# Reading a nanobody interface with bacteriohemerythrin

The target is bacteriohemerythrin from Anaerolineae: MITWDDSMTTGVAEIDAQHKELIERYNAFAETLYSHTFMTLEAGELLDFLQFYAVWHFEREEECFHKYECPVAAANKEAHAEFIHKFGQFYEQWQTQGMKPELIRQTFAELGVWIANHIRKIDTELYPCYVAHSQQ

Starting nanobody, numbered sequentially along its chain: QVQLVEYGGGSVQAGGYLRLSCVASGSTDRIFMMGWYRQAPGKERELVASIFSYGGTIYADSVKGRFTISRDNAKNTVYLQMNSLKPEDTAVYYCAARIRGYPGKLYWGQGTQVTVSS

Co-folded model of the target and the binder:
Amino acid sequence: MITWDDSMTTGVAEIDAQHKELIERYNAFAETLYSHTFMTLEAGELLDFLQFYAVWHFEREEECFHKYECPVAAANKEAHAEFIHKFGQFYEQWQTQGMKPELIRQTFAELGVWIANHIRKIDTELYPCYVAHSQQ
Amino acid sequence: QVQLVEYGGGSVQAGGYLRLSCVASGSTDRIFMMGWYRQAPGKERELVASIFSYGGTIYADSVKGRFTISRDNAKNTVYLQMNSLKPEDTAVYYCAARIRGYPGKLYWGQGTQVTVSS
């Protein structure tokens, strides 16, 4: 579970809203792991939405950083690719109904740690670059 | 596998409205999302609105409050009601469908032109 707090606020309304939605969708699937409903059709729909939303949000973020020629743009794109790869590994494990529930929970929790760390980095490493260019 | 056909494009004056529809056919049982993207000349294709099999929706900020996406599951059809149209909404509008699974595959329609004159 990821809890939103003020350290995740970038000050860019569109980005903050997208981050809150991403967290909400992550937490929705995480809840199925605690309630042991993670193999239902409804749980699968949460994962498919999370995949779609994460990809869409990453593309929006990457377009902005490329547009403003941020020095960290390439590293950010590689971090996004790493998340997508890890999500794919999780998705395959989730689809394999014989996998141990503890491994599924652990692998999904690692995605959550990544999400929280990524969001917080916007404030310290990426946000100043974005703000400096967005005032054109 | 999945075929998408758009209807309802055209030309209108600013402040007007249009309703687009998109009919999906073929292997539609695994579609988890249908939506609308648009591409203006010289710009990249962008998401306008999408609707998911469970009923949730996403809208681009530029269209919130003006556009509404809806779906008729029995007809495998998605609609986009576009109100309070602006010249900035001028683009080719594409229907899209995403299949469940990883990586999700996105299918595209042929596109329909929407032109909004001032």

Every structure and outcome here reflects a computer model's view of the interface, and none comes from a laboratory measurement.

## CDR2 and the tip of CDR3

Step 1. The S53R+G56S double mutation is predicted to compromise affinity for the target. In the starting design, the binder's S53 hydrogen bonds to target E45, while its G56 has no lasting contact. Arginine might seem a natural partner for glutamate, but it is far longer than serine, and the model cannot place this variant with confidence. Either swap could be responsible.

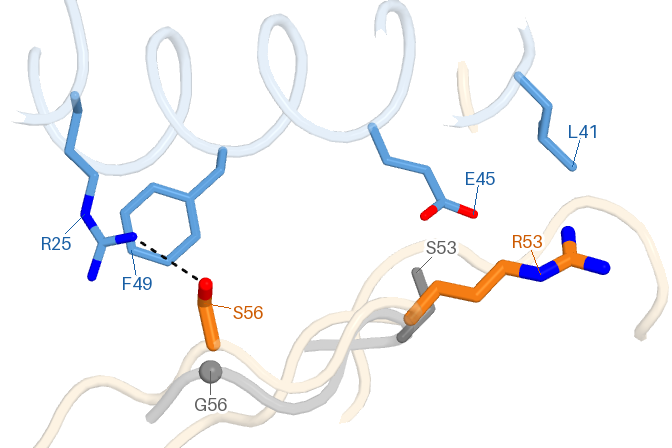
S53R+G56S near target R25, L41, E45 and F49, with old side chains gray, new ones orange and target residues blue. Each close-up shows one of several predicted models, with close polar atoms joined by dashes; the description keeps to bonds found in a majority of the models.

Step 2. I58A+Y102W on the target: probable impairment. The binder's I58, in CDR2, rests on an aromatic patch formed by target F49, F52 and Y53. Its Y102, in CDR3, lies against target Q51, G88 and Y91 and hydrogen bonds to the backbone of I84. Alanine may leave a gap and tryptophan may crowd its site, but no reliable pose emerges to check either idea.

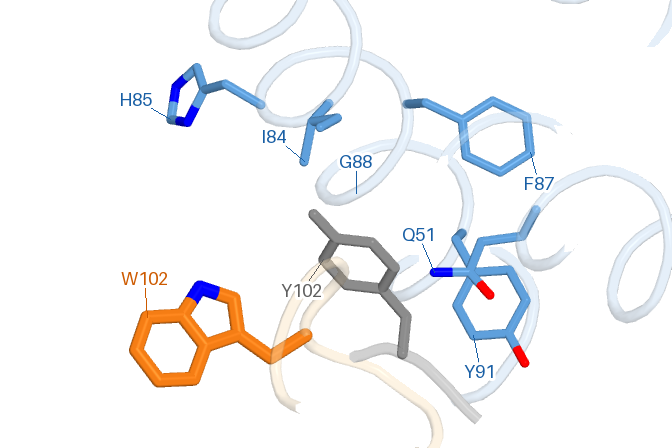
Y102W beside target Q51, I84, H85, F87, G88 and Y91.

Step 3. The model says S53R alone weakens the interface with the target. The serine that bonded to target E45 is gone, and the binder's placement is again uncertain. In this setting the arginine is enough to do harm, perhaps because it lacks room.

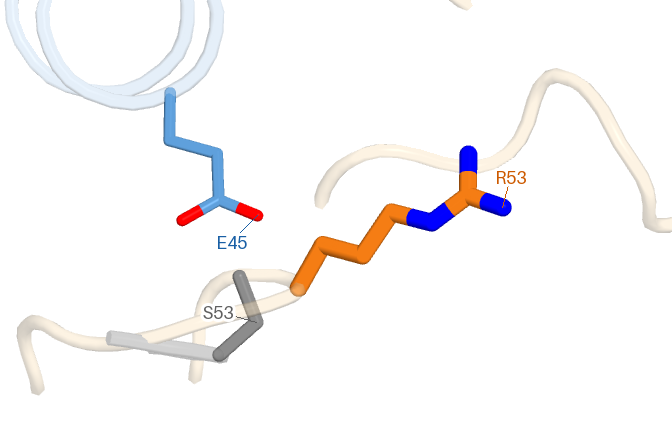
S53R next to target E45.

Step 4. Here's my read on Y54T+I58D: probably a loss in predicted affinity. The binder's Y54 lies against target E45 and F49, and threonine offers much less surface. Aspartate at 58 would bring a charge onto the aromatic patch, where shedding water is costly. Both explanations are inferences, since the variant has no dependable pose. The starting design remains the current lead.

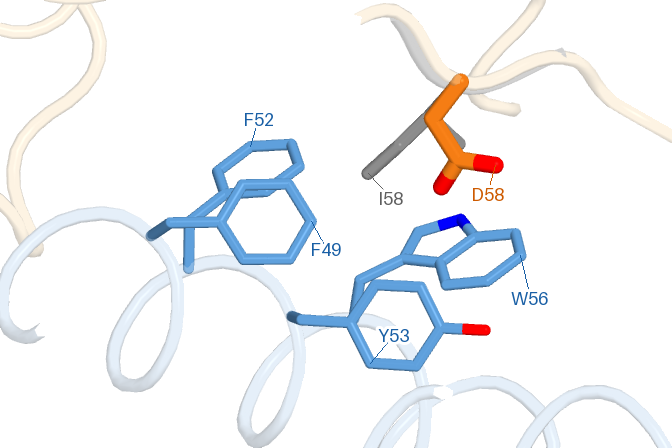
I58D, laid onto the earlier design's pose, with target F49, F52, Y53 and W56.

Step 5. If the binder undergoes R30S+G56S+P103R, its complex with the target is predicted to form more readily. Binder position 30, in CDR1, has no stable contact before or after. The new S56 settles against target F49, a contact glycine did not make. In CDR3, P103 only grazed target Q51, whereas R103 makes a backbone hydrogen bond to it; unlike proline, arginine has a backbone NH to offer. The credit cannot be divided here, and all three swaps enter the current lead.

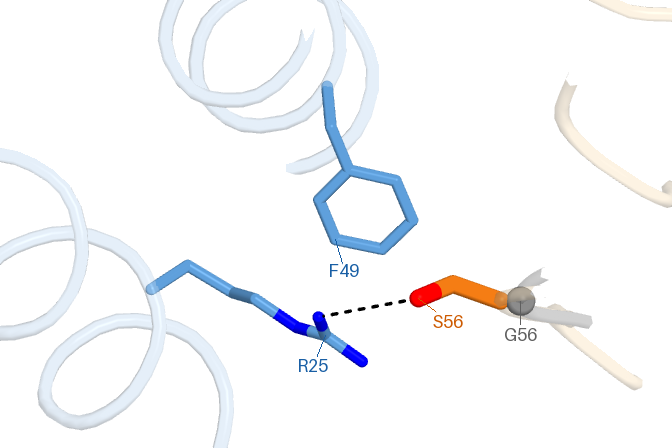
G56S with target R25 and F49.

## Around the aromatic patch and target Q51

Step 6. The I58F+G101F double mutation is expected to reduce affinity. In the current lead, the binder's I58 meets target F49, F52, Y53 and W56, and its G101 forms a backbone hydrogen bond with target D48. Phenylalanine could be too bulky for the first site, or could disturb a loop shape that depends on glycine at the second. The model finds no convincing arrangement for the pair.

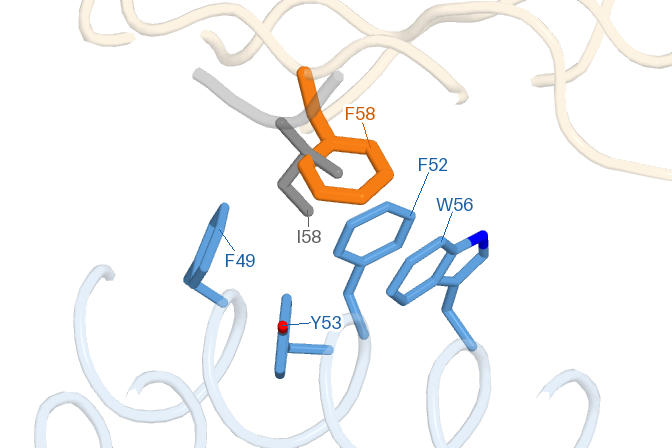
I58F among target F49, F52, Y53 and W56.

Step 7. S50R+Y102M on the target: probable severe impairment. The binder's small S50, in CDR2, just brushes target F52, so a long, charged arginine may fit poorly there. Methionine removes the binder's Y102 ring, which lay against target Q51, G88 and Y91. With the pose unresolved, neither swap can be singled out.

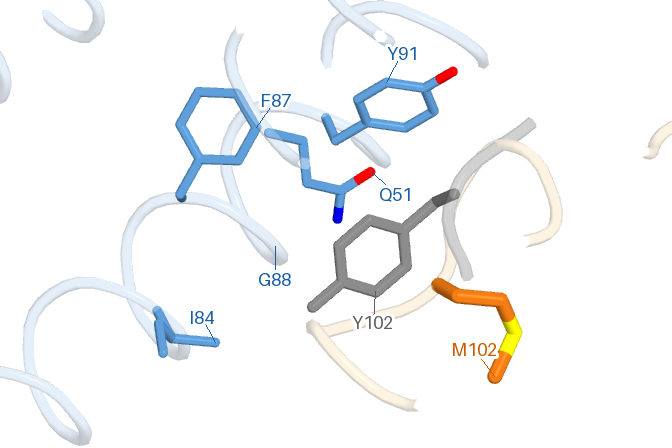
Y102M near target Q51, I84, F87, G88 and Y91.

Step 8. The model says Y54F strengthens the interface with the target. The binder's ring rests against target E45 before and after, so the contacts do not explain the gain. One possibility is that the tyrosine hydroxyl was partly shielded from water without a good bonding partner. F54 joins the current lead.

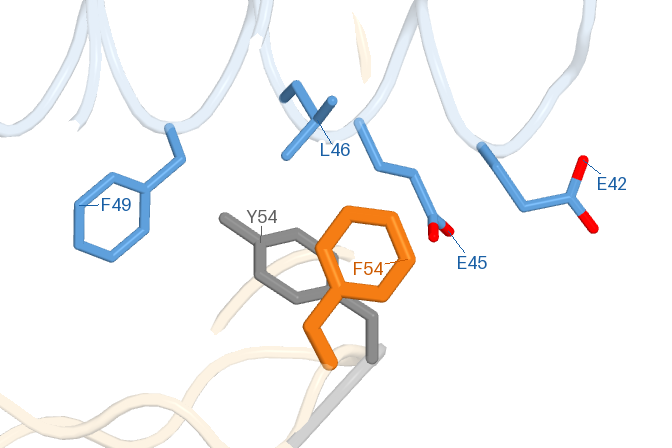
Y54F with target E42, E45, L46 and F49.

Step 9. My read on Y59F+Y102L: probably a gain in predicted affinity. Binder position 59, in CDR2, only skims target W56 with either ring. At 102, leucine keeps contact with target G88 and Y91, reaches E92 and makes a backbone hydrogen bond to Q51. It gives up tyrosine's contact with target F87 and its bond to the I84 backbone, and the binder's R103 loses its own bond to Q51.

The rearrangement suggests that a branched aliphatic side chain suits this site, although F59 may contribute too. Both swaps are carried forward.

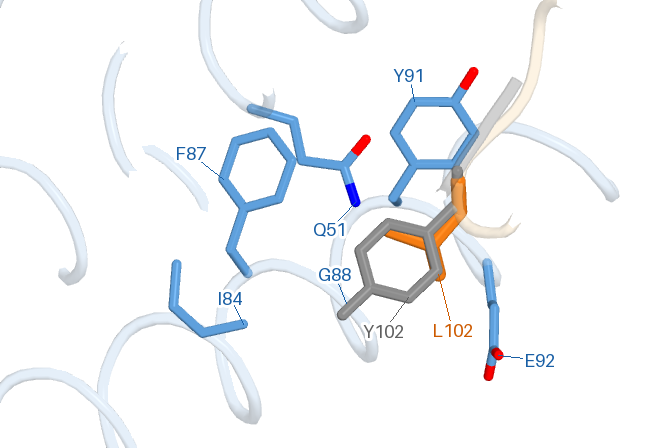
Y102L beside target Q51, I84, F87, G88, Y91 and E92.

## CDR2 and its neighboring loops

Step 10. If the binder undergoes G55R+I58V, its complex is expected to form less readily. Binder position 55 makes no persistent contact as glycine or arginine. Valine, one carbon shorter than isoleucine, retains target F49, Y53 and W56 but loses F52. The cost could come from that thinner packing, or from removing a flexible glycine from CDR2.

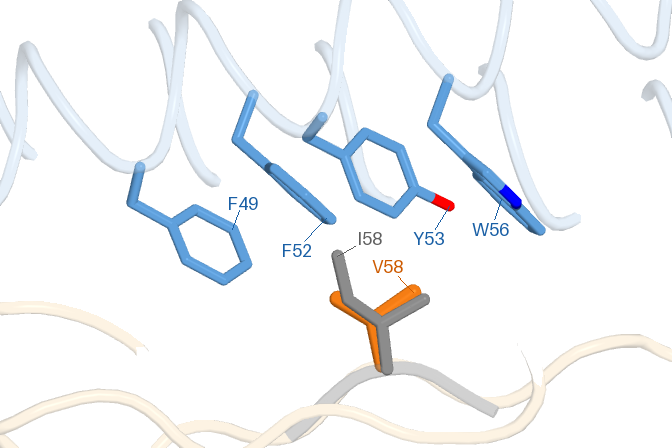
I58V against target F49, F52, Y53 and W56.

Step 11. The S56G mutation compromises predicted affinity for the target. The binder's S56 leans on target F49, and returning to glycine removes that contact. Because this swap stands alone, it shows that serine contributes to the current lead, plausibly through packing or by steadying the loop. S56 stays.

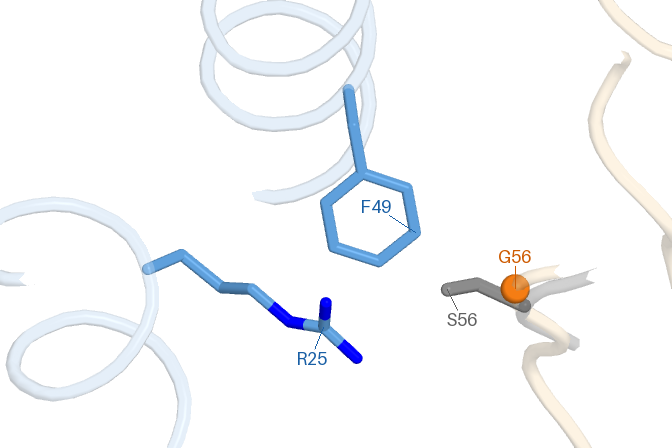
S56G near target R25 and F49.

Step 12. S53T+F59T+L102R on the target: probable heavy impairment. Threonine adds a branch to the binder residue that bonds to target E45, and at 59 it replaces a ring lying lightly on target W56. Arginine puts a charge where the binder's L102 fitted against target G88, Y91 and E92. Any of these could matter, and the model offers no trustworthy pose to separate them.

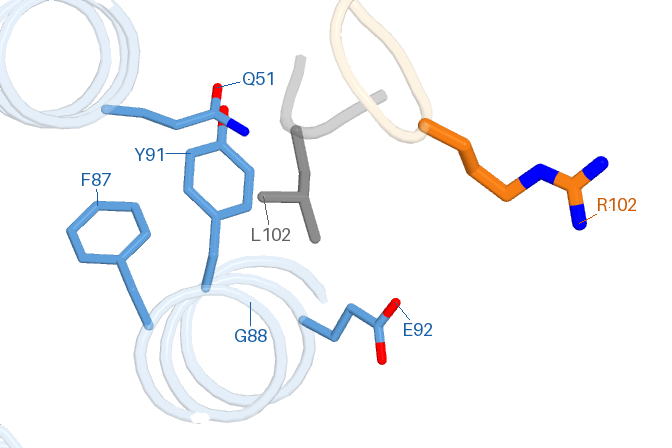
L102R, laid onto the earlier design's pose, with target Q51, F87, G88, Y91 and E92.

Step 13. The model says F32A+S53R strengthens the interface. In CDR1, the binder's F32 lay against target D48, whereas A32 only grazes E45 and D48. The binder's R53 keeps a hydrogen bond to target E45, now involving backbone, so this is not a simple pairing of charges.

The neighbors shift as well. Binder F52 gains contact with target E45 and D48, binder F54 trades target F49 for E42, and binder R100 loses a salt bridge to E45. Recall that S53R alone hurt the starting design. Removing the ring at 32 may make room for it, though other swaps have also accumulated since then. Both changes enter the current lead.

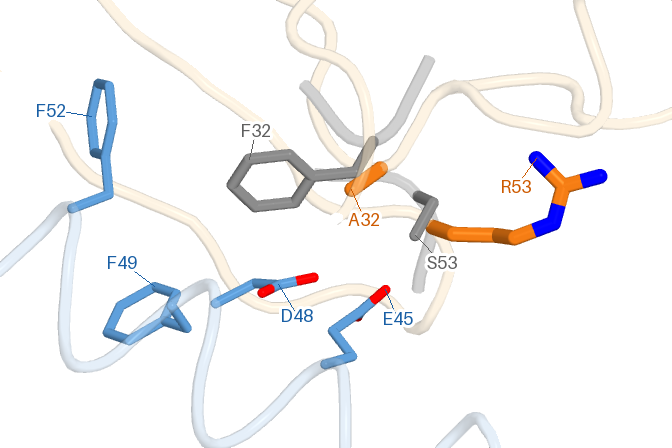
F32A+S53R with target E45, D48, F49 and F52.

Step 14. Here's my read on M33R+F54M: probably a large loss in predicted affinity. The binder's M33, in CDR1, gives target F52 a nonpolar partner, which arginine would replace with a charged one. The binder's F54 spreads across target L41, E42 and E45 and has a backbone hydrogen bond to E45; flexible methionine may not hold that arrangement. The variant's placement is too uncertain to assign blame.

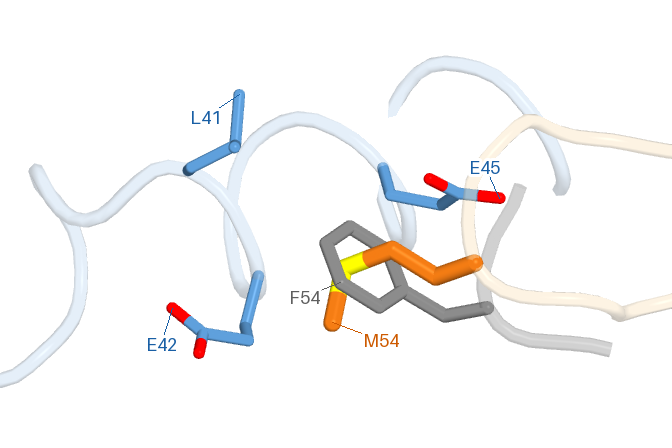
F54M beside target L41, E42 and E45.

Step 15. If the binder undergoes I58V+R98K, its complex is predicted to form more readily. This time V58 keeps all of isoleucine's partners: target F49, F52, Y53 and W56. In CDR3, R98 hydrogen bonded to target Q51 and rested on F52, while K98 only brushes Q51. Meanwhile the binder's S50 settles onto target F52.

The smaller side chains may let the surfaces seat differently, but the contacts do not fully explain the gain. Compare step 10: valine's fit appears to depend on its surroundings. Both swaps are kept.

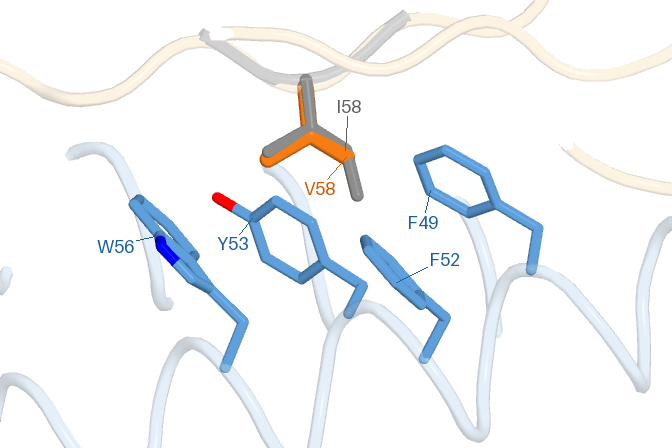
I58V with target F49, F52, Y53 and W56.

## What this target wants from a binder

The best design overall comes from step 15: QVQLVEYGGGSVQAGGYLRLSCVASGSTDSIAMMGWYRQAPGKERELVASIFRFGSTVFADSVKGRFTISRDNAKNTVYLQMNSLKPEDTAVYYCAAKIRGLRGKLYWGQGTQVTVSS

It carries R30S+F32A+S53R+Y54F+G56S+I58V+Y59F+R98K+Y102L+P103R. The model places it confidently and rates it far above the starting design.

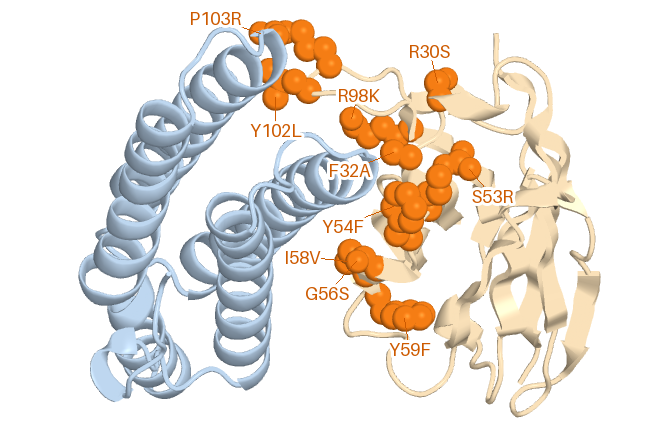
The whole final complex, with the target pale blue, the binder pale orange and side chains that differ from the start as orange spheres.

The predictions favor mostly nonpolar cover for the target's aromatic patch of F49, F52, Y53 and W56. Binder M33, L47, F52 and V58 supply it, helped by the small S50. Position 58 appears to suit a branched aliphatic side chain, valine or isoleucine.

Along target L41, E42 and E45, they favor phenylalanine over tyrosine at binder position 54, with backbone hydrogen bonds from binder R53 and F54 to E45. Arginine at 53 is supported only in a design that also has alanine at 32. Serine is preferred to glycine at 56, where it touches target F49 and, in the final model, hydrogen bonds to R25. In the framework, binder D61 meets target E14 and bonds to Q18.

In CDR3, the favored arrangement has G101 and L102 making backbone hydrogen bonds to target D48 and Q51, respectively. The leucine lies against target F87, G88, Y91 and E92, and binder R103 forms a salt bridge with E92.

The predictions argue against new charges facing the aromatic patch at binder positions 33, 50 and 58, and against alanine or phenylalanine at 58. They also discourage giving up the ring at 54 or the glycines at 55 and 101, and placing tryptophan, methionine or arginine at 102. These cautions all come from combined swaps, so each is less certain than the single-swap preferences for F54 and S56.